# Shaping a minibinder for bacterial enoyl-CoA hydratase

Our target was a bacterial enoyl-CoA hydratase: MMKPEINDHVAVIRIDHPPANAWDLTTMTAFGKAIAQVESDPCVRVLIITGAGDKFFSAGFDVSDAENTAAISNLGRDVWRRLDRFPKPVIAAINGYALGGGLELAMACHFRLLADAPRLKMGLTELNLGIIPGWGGTQRLPRLVGRAKALEMILFSQTLDAREAFDCGLVDRLVPPEQLLDEAMVMAKRLAERPPVAVRCVLDAFSAGTYEGLDQGLMTEAEGAGTVRQTEDREEGFAAFKEKRKPRFVGR

The starting minibinder: SEEEEKKLYKELGKQVVEKIKELVKDGDPALIALAEIFEDFDEDDWKAAFDKLPVDEIATYLLKLAAN

Modelled complex:
């Protein structure tokens, strides 16, 4: 079951639904609960999402759960949106195949590290079934790889190998498969050292700009600037600078 | 036995992959490429798939997952 594993302010959620880590209603509901737990836990500063096993990150919607299609579709849209607007950094550690809704999950995360595995494929291949990417792929893919590449991937159901995904900007880094989680944890620990309230304020401003437009994004940024001035971490940051030492932020 | 069970899942898995390839052989190159994903499945992956659905439905299910 998808319970968050928490160590040193970093939570790891493993997508665990063999064989392809596909999303049925039960699995999506459990994931939504895990996400909510991570969001509300003040000890957690960073989230890593990865696939259980060594072959799939996620294949997306579980077509065997046909009776729940509408419920899963609505819930998945809400959960992926919640991740895209998450108030803590989210790293996708893409350990294997990421297809359809599974790739859409990775694109809803703030960062994407990809295992450089020889047979790994990524894509939004829904048109092969006469349907479309329904969990944000039509919006998030072009923002990562550009309009023309995104249309080519979606309209032709093109899959990419690891090198292609990195070269086109879909993922941020390639790492050896055996080092994927270690590298994700290194990045997560560095992010966890940053002042948590300020990090939240930056992420909120980015999210507001994307979802509500530039003026609202700038208003949210200004509100965040005010919020951070009232934090203990702001005082720690100024004190550490004056004392020429590394700051120790506590998220208050 | 556990060894006999693993051999069975491996053999059934090979038959499913062959059926998937036959179902897509005249189709879009993207669909053909997706069918090759299942060549990477090991005995445990096939066990999980066969625990989900009857053997005669597995090839269609996996094609729909890959195309999803």
């Amino acid at each position: 079951m998808m319970k968050p594993e928490i160590n040193d302010h970093v939570a790891v959620i493993r997508i665990d639904h063999p064989p392809a880590n596909a999303w049925d209603l039960t699995t999506m509901t459990a994931f939504g609960k895990a996400i909510a737990q991570v969001e509300s836990d003040p000890c957690v500063r960073v989230l890593i999402i990865t696939g259980a096993g060594d072959k799939f990150f996620s294949a997306g919607f579980d077509v065997s759960d046909a009776e729940n299609t509408a419920a899963i579709s609505n819930l998945g849209r809400d959960v992926w949106r919640r991740l895209d607007r998450f108030p803590k950094p989210v790293i996708a550690a893409i350990n294997g195949y990421a297809l359809g809704g599974g790739l859409e999950l990775a694109m809803a995360c703030h960062f994407r590290l990809l295992a450089d595995a020889p047979r790994l494929k990524m894509g939004l291949t829904e048109l092969n079934l006469g349907i479309i990417p329904g969990w944000g792929g039509t919006q998030r893919l072009p923002r990562l790889v550009g309009r023309a590449k995104a249309l080519e991937m979606i309209l032709f159901s093109q899959t990419l190998d690891a090198r292609e995904a990195f070269d086109c900007g879909l993922v941020d880094r390639l790492v050896p498969p055996e080092q994927l989680l270690d590298e994700a944890m290194v990045m997560a620990k560095r992010l966890a050292e940053r002042p948590p309230v300020a990090v939240r304020c930056v992420l909120d401003a980015f999210s507001a700009g994307t979802y509500e437009g530039l003026d609202q994004g700038l208003m949210t940024e200004a509100e965040g600037a005010g919020t951070v001035r009232q934090t203990e971490d702001r005082e720690e940051g100024f004190a550490a600078f004056k004392e020429k030492r590394k700051p120790r932020f506590v998220g208050r | 036995s556990e060894e006999e069970e693993k051999k069975l899942y491996k053999e059934l898995g090979k038959q499913v992959v062959e059926k998937i390839k036959e179902l897509v052989k005249d189709g879009d190159p993207a669909l053909i490429a997706l069918a090759e994903i299942f060549e990477d499945f090991d005995e445990d992956d096939w066990k999980a798939a066969f625990d989900k659905l009857p053997v005669d439905e597995i090839a269609t299910y996996l094609l729909k997952l890959a195309a999803n």

Every structure and binding outcome here was computationally predicted, and none was measured.

## The acidic patch and the contacts around target Asp62

We began with D40G in the binder's helix 2 and A48L in helix 3, and predicted binding went down sharply. Binder Asp40 had formed a salt bridge with target Arg119, hydrogen-bonded to Tyr97 and rested against Lys55. Binder Ala48 had sat against target Pro18 and Pro19. The candidate had no reliable placement on the target, so we could only infer the cause: glycine removed a well-connected carboxylate, and leucine may have crowded the prolines.

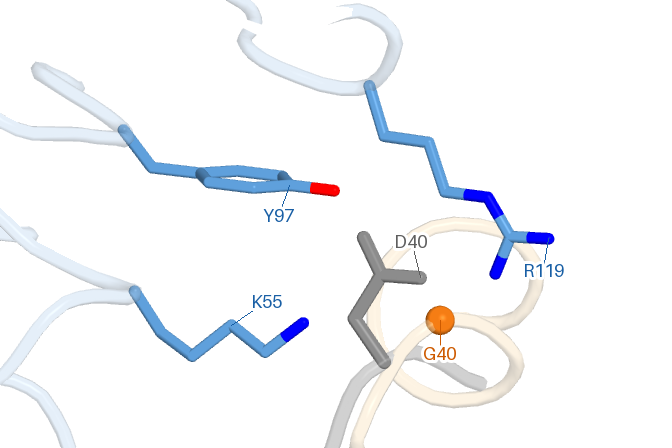
D40G beside target Lys55, Tyr97 and Arg119, with the old side chain gray, the new one orange and target residues blue. Only one of the repeated predictions is pictured each time, with dashes for its possible hydrogen bonds; the text follows the consensus of the predictions, so the two can differ.

The next pair, L34E in helix 2 and K52V in helix 3, was expected to weaken the complex greatly. Binder Leu34 had leaned on target Thr125, while binder Lys52 had made a hydrogen bond to target His17 and a salt bridge to Asp62. No dependable arrangement emerged. Valine could supply neither polar interaction, and glutamate may have put a charge where packing was needed.

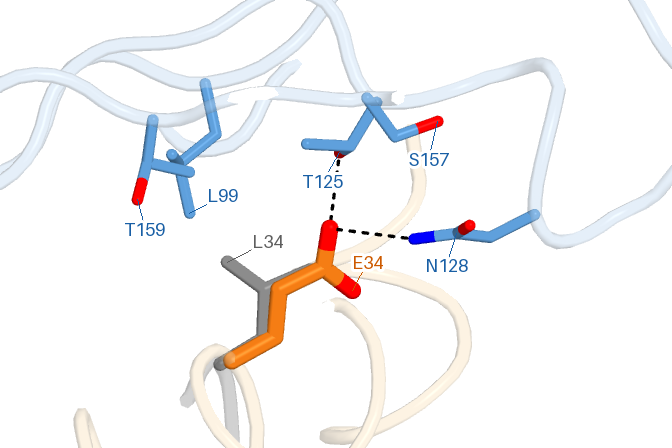
L34E among target Leu99, Thr125 and Asn128.

In helix 4, the predicted effect of Y61N with L65Y was strongly detrimental. Binder Tyr61 had hydrogen-bonded to target Asp62 and covered Val63 and Ser64, and binder Leu65 had met target Ala20 and Ala22. The new complex was too uncertain to read, but asparagine plausibly fell short at one site while tyrosine overfilled the other.

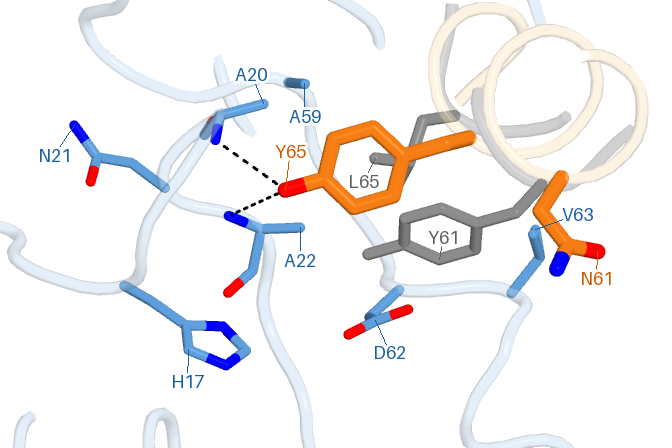
Y61N and L65Y near target Ala20, Ala22, Asp62 and Val63.

## Helix 2 and the binder's tail

Carrying A30L in helix 2 and K52S in helix 3, the binder was predicted to bind far worse than the working design, still our starting sequence. It found no convincing position. Binder Ala30 had touched target Ser157, where leucine may have been too bulky, and serine was probably too short to replace Lys52's links to target His17 and Asp62.

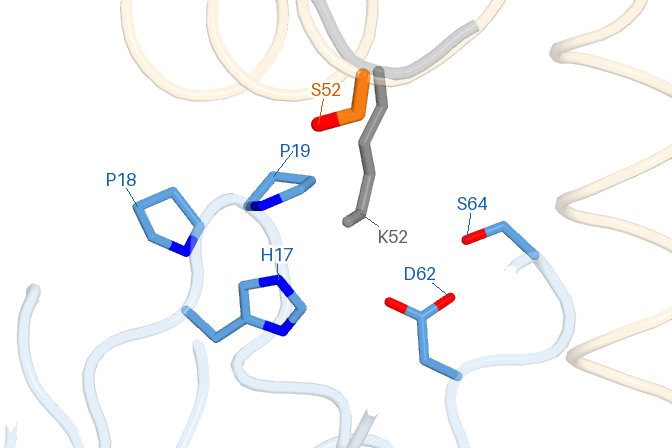
K52S, overlaid on the earlier design's pose, near target His17, Pro19 and Asp62.

The variant with A30S and A33T, both in helix 2, was predicted to bind more tightly than the working design. Binder Ser30 stayed against target Ser157 and added a hydrogen bond to Asn128. Binder Thr33 reached target Lys121, where alanine had made no lasting contact. Farther away, binder Asn68 gained a backbone hydrogen bond with target Gly101, while binder Ala66 lost one to target Thr125. Small polar additions seemed to suit this polar surface, though neither could take sole credit. Both entered the working design.

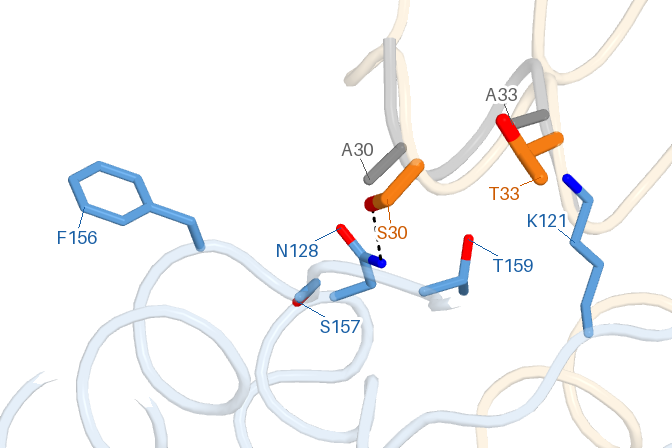
A30S and A33T with target Lys121, Asn128 and Ser157.

With D42Y in the loop after helix 2 and N68W at the C-terminus, computed binding fell steeply. Binder Asp42 had paired with target Lys55. Binder Asn68 had hydrogen-bonded to the backbones of target Phe61 and Gly101. There was no trustworthy structure to inspect, but losing the salt bridge or forcing in a large indole could each have hurt.

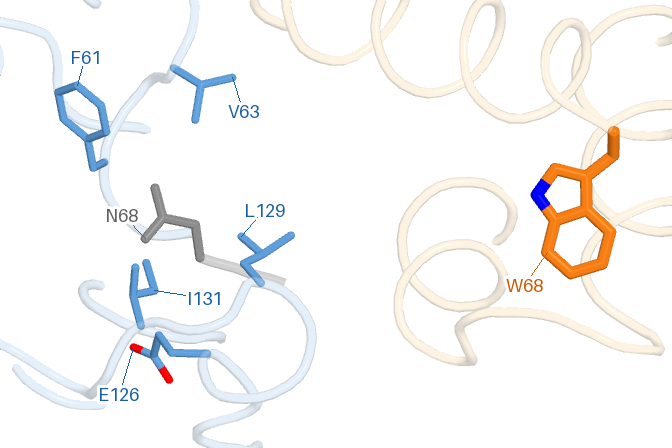
N68W, overlaid on the earlier design's pose, among target Phe61, Leu129 and Ile131.

L31M, alone in helix 2, was expected to leave the complex about as strong as before. Methionine lay against target Asn128 just as leucine had, suggesting that either medium-sized hydrophobic side chain would serve. The working design kept leucine.

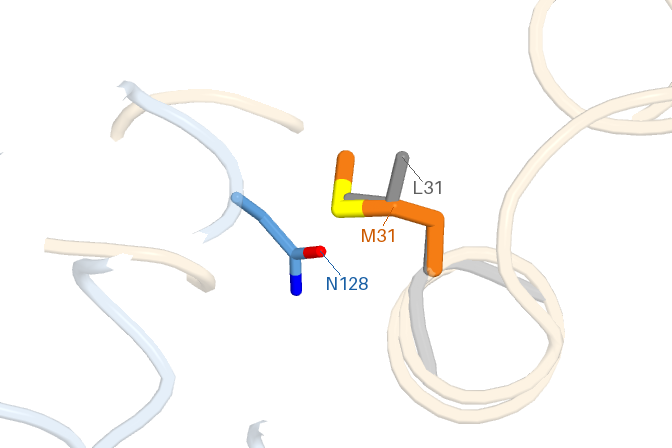
L31M next to target Asn128.

## Helix 4 and the supporting helices

The computed effect of L12Q in helix 1 with L65V in helix 4 was favorable. Binder position 12 made no persistent target contact either way. Leu65 had pressed against target Ala20 and Ala22, whereas valine only grazed them and the target loop from Ala59 to Val63. Binder Asn68 meanwhile traded contact with target Leu129 for Gly60. Perhaps the smaller side chain let the tail settle differently, although Gln12 might have contributed indirectly. Both mutations were carried forward.

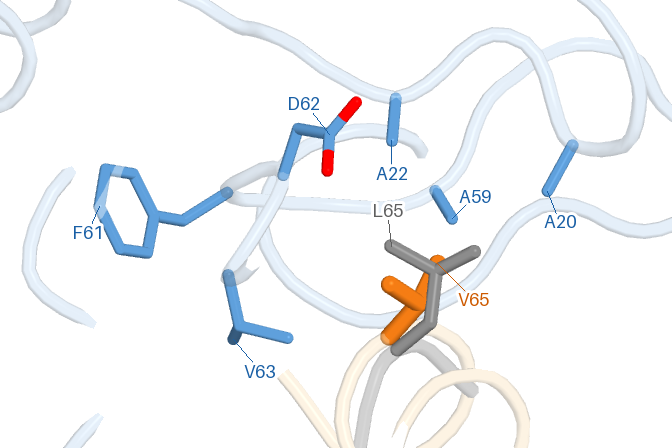
L65V near target Ala20, Ala22, Ala59 and Phe61.

Carrying K52N in helix 3 and A67S in helix 4, the binder was modelled as binding far worse than the working design. Here the contacts were informative. Binder Ser67 preserved alanine's interactions with target Thr125, Glu126 and Leu129. Binder Asn52, however, lost target His17 and Asp62 and merely brushed Pro18. The salt bridge from binder Glu39 to target Arg119 also disappeared, and binder Asp45 came close to the like-charged target Asp54. This pointed toward the loss of lysine, without isolating it.

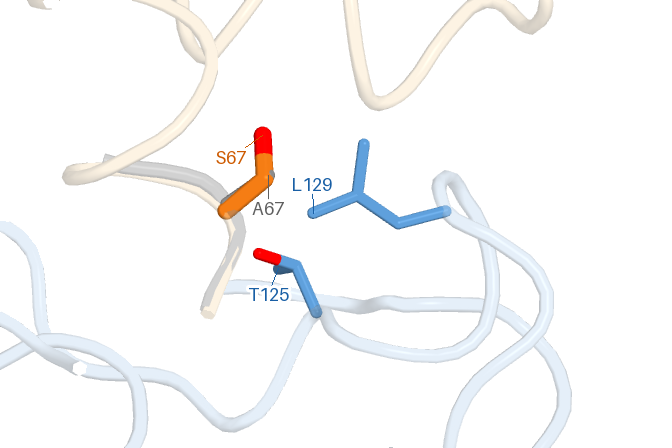
A67S beside target Thr125 and Leu129.

The candidate with L62N and A66L, both in helix 4, was predicted to bind much less tightly. Binder Leu62 had only skimmed target Pro19, and binder Ala66 had lightly touched target Leu99 and Thr125. Such slight contacts did not explain the loss, and no credible complex was available for comparison.

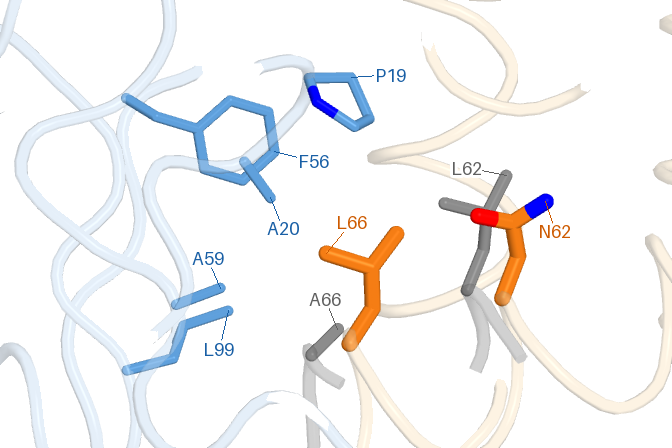
L62N and A66L near target Pro19, Phe56 and Leu99.

With I20A alone, in helix 1, predicted binding went up. Neither isoleucine nor alanine held any steady contact with the target, yet interactions appeared elsewhere. Binder Phe38 met target Phe56, binder Phe41 met target Lys55, and binder Val65 formed a backbone hydrogen bond with target Gly60. A smaller side chain may have let the helices adjust against the target. Ala20 joined the working design.

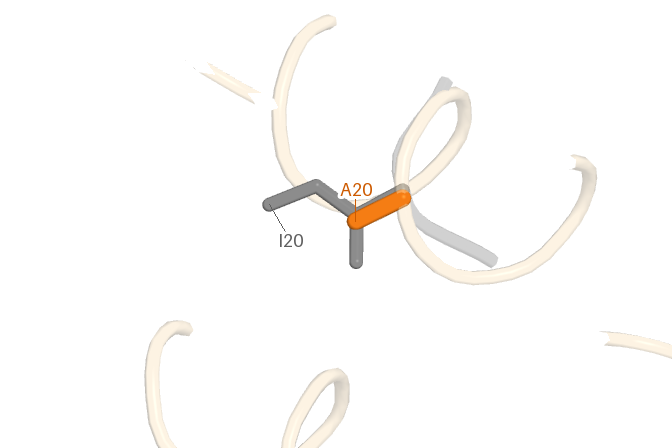
I20A, with no target residue close enough to be drawn.

## The tail and the aromatic contacts

A67N and N68H, at the end of helix 4 and just beyond it, were expected to weaken the complex. Binder Asn67 hydrogen-bonded to target Thr125 and Asn128 but gave up the backbone pairing with Glu126. Binder His68 kept the bond to target Gly101 and reached Leu129 and Ile131, but lost the bond to Phe61's backbone. The bond from binder Val65 to target Gly60 went too. The new contacts apparently did not repay those lost along the target's backbone.

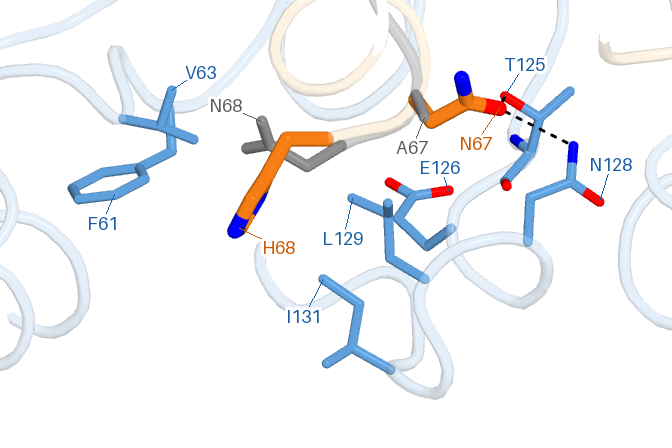
A67N and N68H among target Phe61, Thr125, Glu126, Asn128 and Leu129.

The modelled effect of I37A in helix 2 with Y61H in helix 4 was severely detrimental. Binder Ile37 had nestled against target Phe56 and Tyr97, aromatic surfaces that alanine would cover poorly. Histidine probably could not reproduce Tyr61's reach to target Asp62. With the binder's position unresolved, either explanation remained possible.

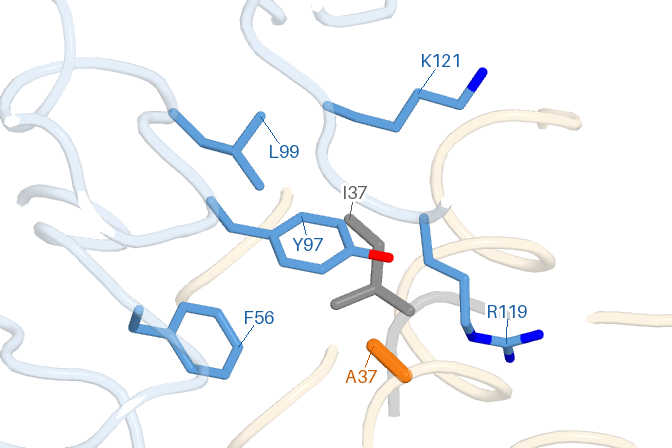
I37A beside target Phe56, Tyr97 and Leu99.

Carrying L31F in helix 2 and F41Y in the following loop, the binder was computed to bind far worse. Binder Leu31 had contacted target Asn128, and binder Phe41 had fitted among target Pro19, Lys55 and Phe56. No clear binding geometry came out. A rigid ring may have clashed where flexible methionine was tolerated, or the added hydroxyl may have been buried without a partner.

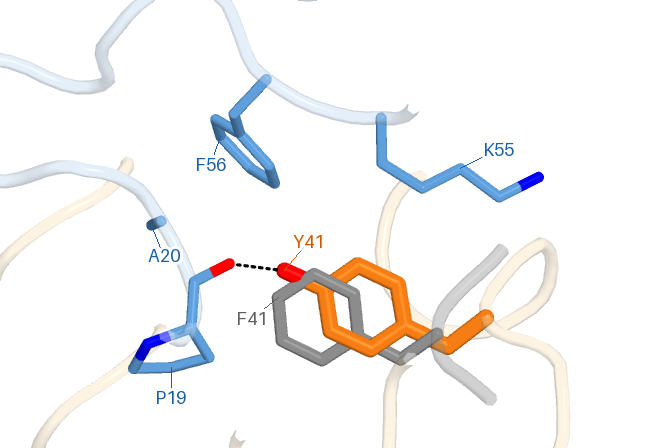
F41Y among target Pro19, Ala20, Lys55 and Phe56.

## The lysines facing target Asp62 and Val63

The variant with Q12K in helix 1 and K64L in helix 4 was predicted to bind less tightly than the working design. Binder position 12 still had no stable target contact. Binder Leu64 retained contact with target Val63 and added Leu129, but binder Ala67 and Asn68 lost their hydrogen bonds to target Thr125 and Phe61, respectively. Extra hydrophobic contact seemed to come at the tail's expense, though an indirect effect of Lys12 could not be excluded.

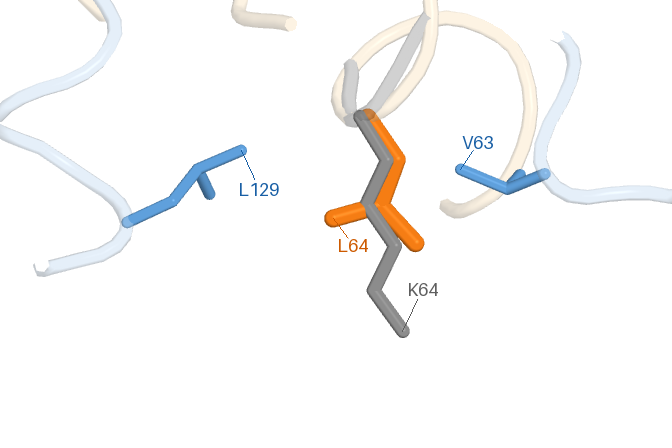
K64L with target Val63 and Leu129.

With K52R in helix 3 and L62F in helix 4, predicted binding dropped a long way. Binder Lys52 had engaged target His17, Pro19 and Asp62, while binder Leu62 had scarcely reached that proline. The candidate could not be placed with confidence. Arginine preserved the charge, so its different shape, the bulk of phenylalanine, or both may have been responsible.

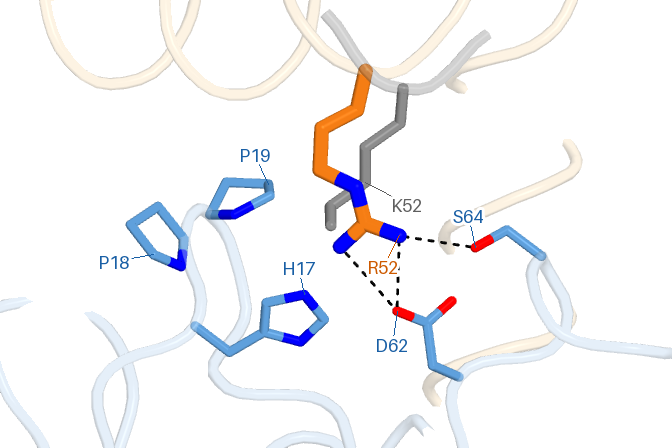
K52R near target His17, Pro19 and Asp62.

## The interface as a whole

The best design overall carried L12Q, I20A, A30S, A33T and L65V. It was predicted to bind far better than the start, through a confidently modelled interface.

Its sequence: SEEEEKKLYKEQGKQVVEKAKELVKDGDPSLITLAEIFEDFDEDDWKAAFDKLPVDEIATYLLKVAAN

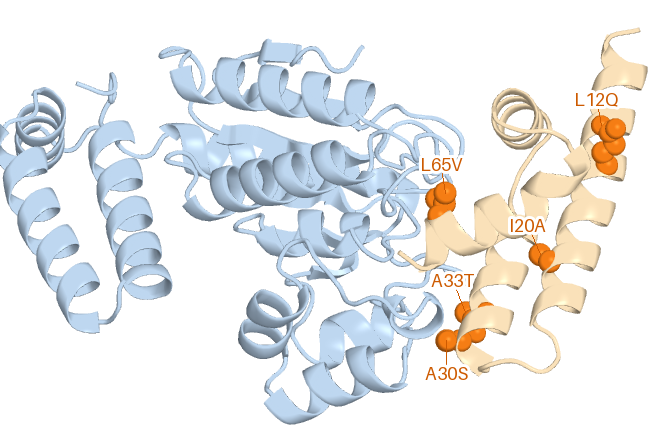
The whole final complex, with the target pale blue, the binder pale orange and side chains that differ from the start as orange spheres.

So what did this target want? The predictions favored acidic binder residues at 39, 40, 42 and 45, facing target Arg119 and Lys55, alongside hydrophobic Ile37, Phe38 and Phe41 around target Phe56. They favored small hydroxyl-bearing side chains at binder positions 30 and 33, tested together, and accepted leucine or methionine at 31. Binder Lys52 and Tyr61 held target Asp62, while compact Val65, Ala67 and Asn68 hydrogen-bonded to the target's backbone. Away from the interface, alanine was preferred to isoleucine at binder position 20.

The predictions disfavored candidates that replaced Lys52 or Tyr61, removed the acids at 40 or 42, shrank Ile37, or enlarged positions 66 to 68. Those warnings all came from paired mutations, so individual blame remained uncertain. Taken together, the predictions favored keeping the charge pairs and the tail's hydrogen bonds over adding bulk for more contact.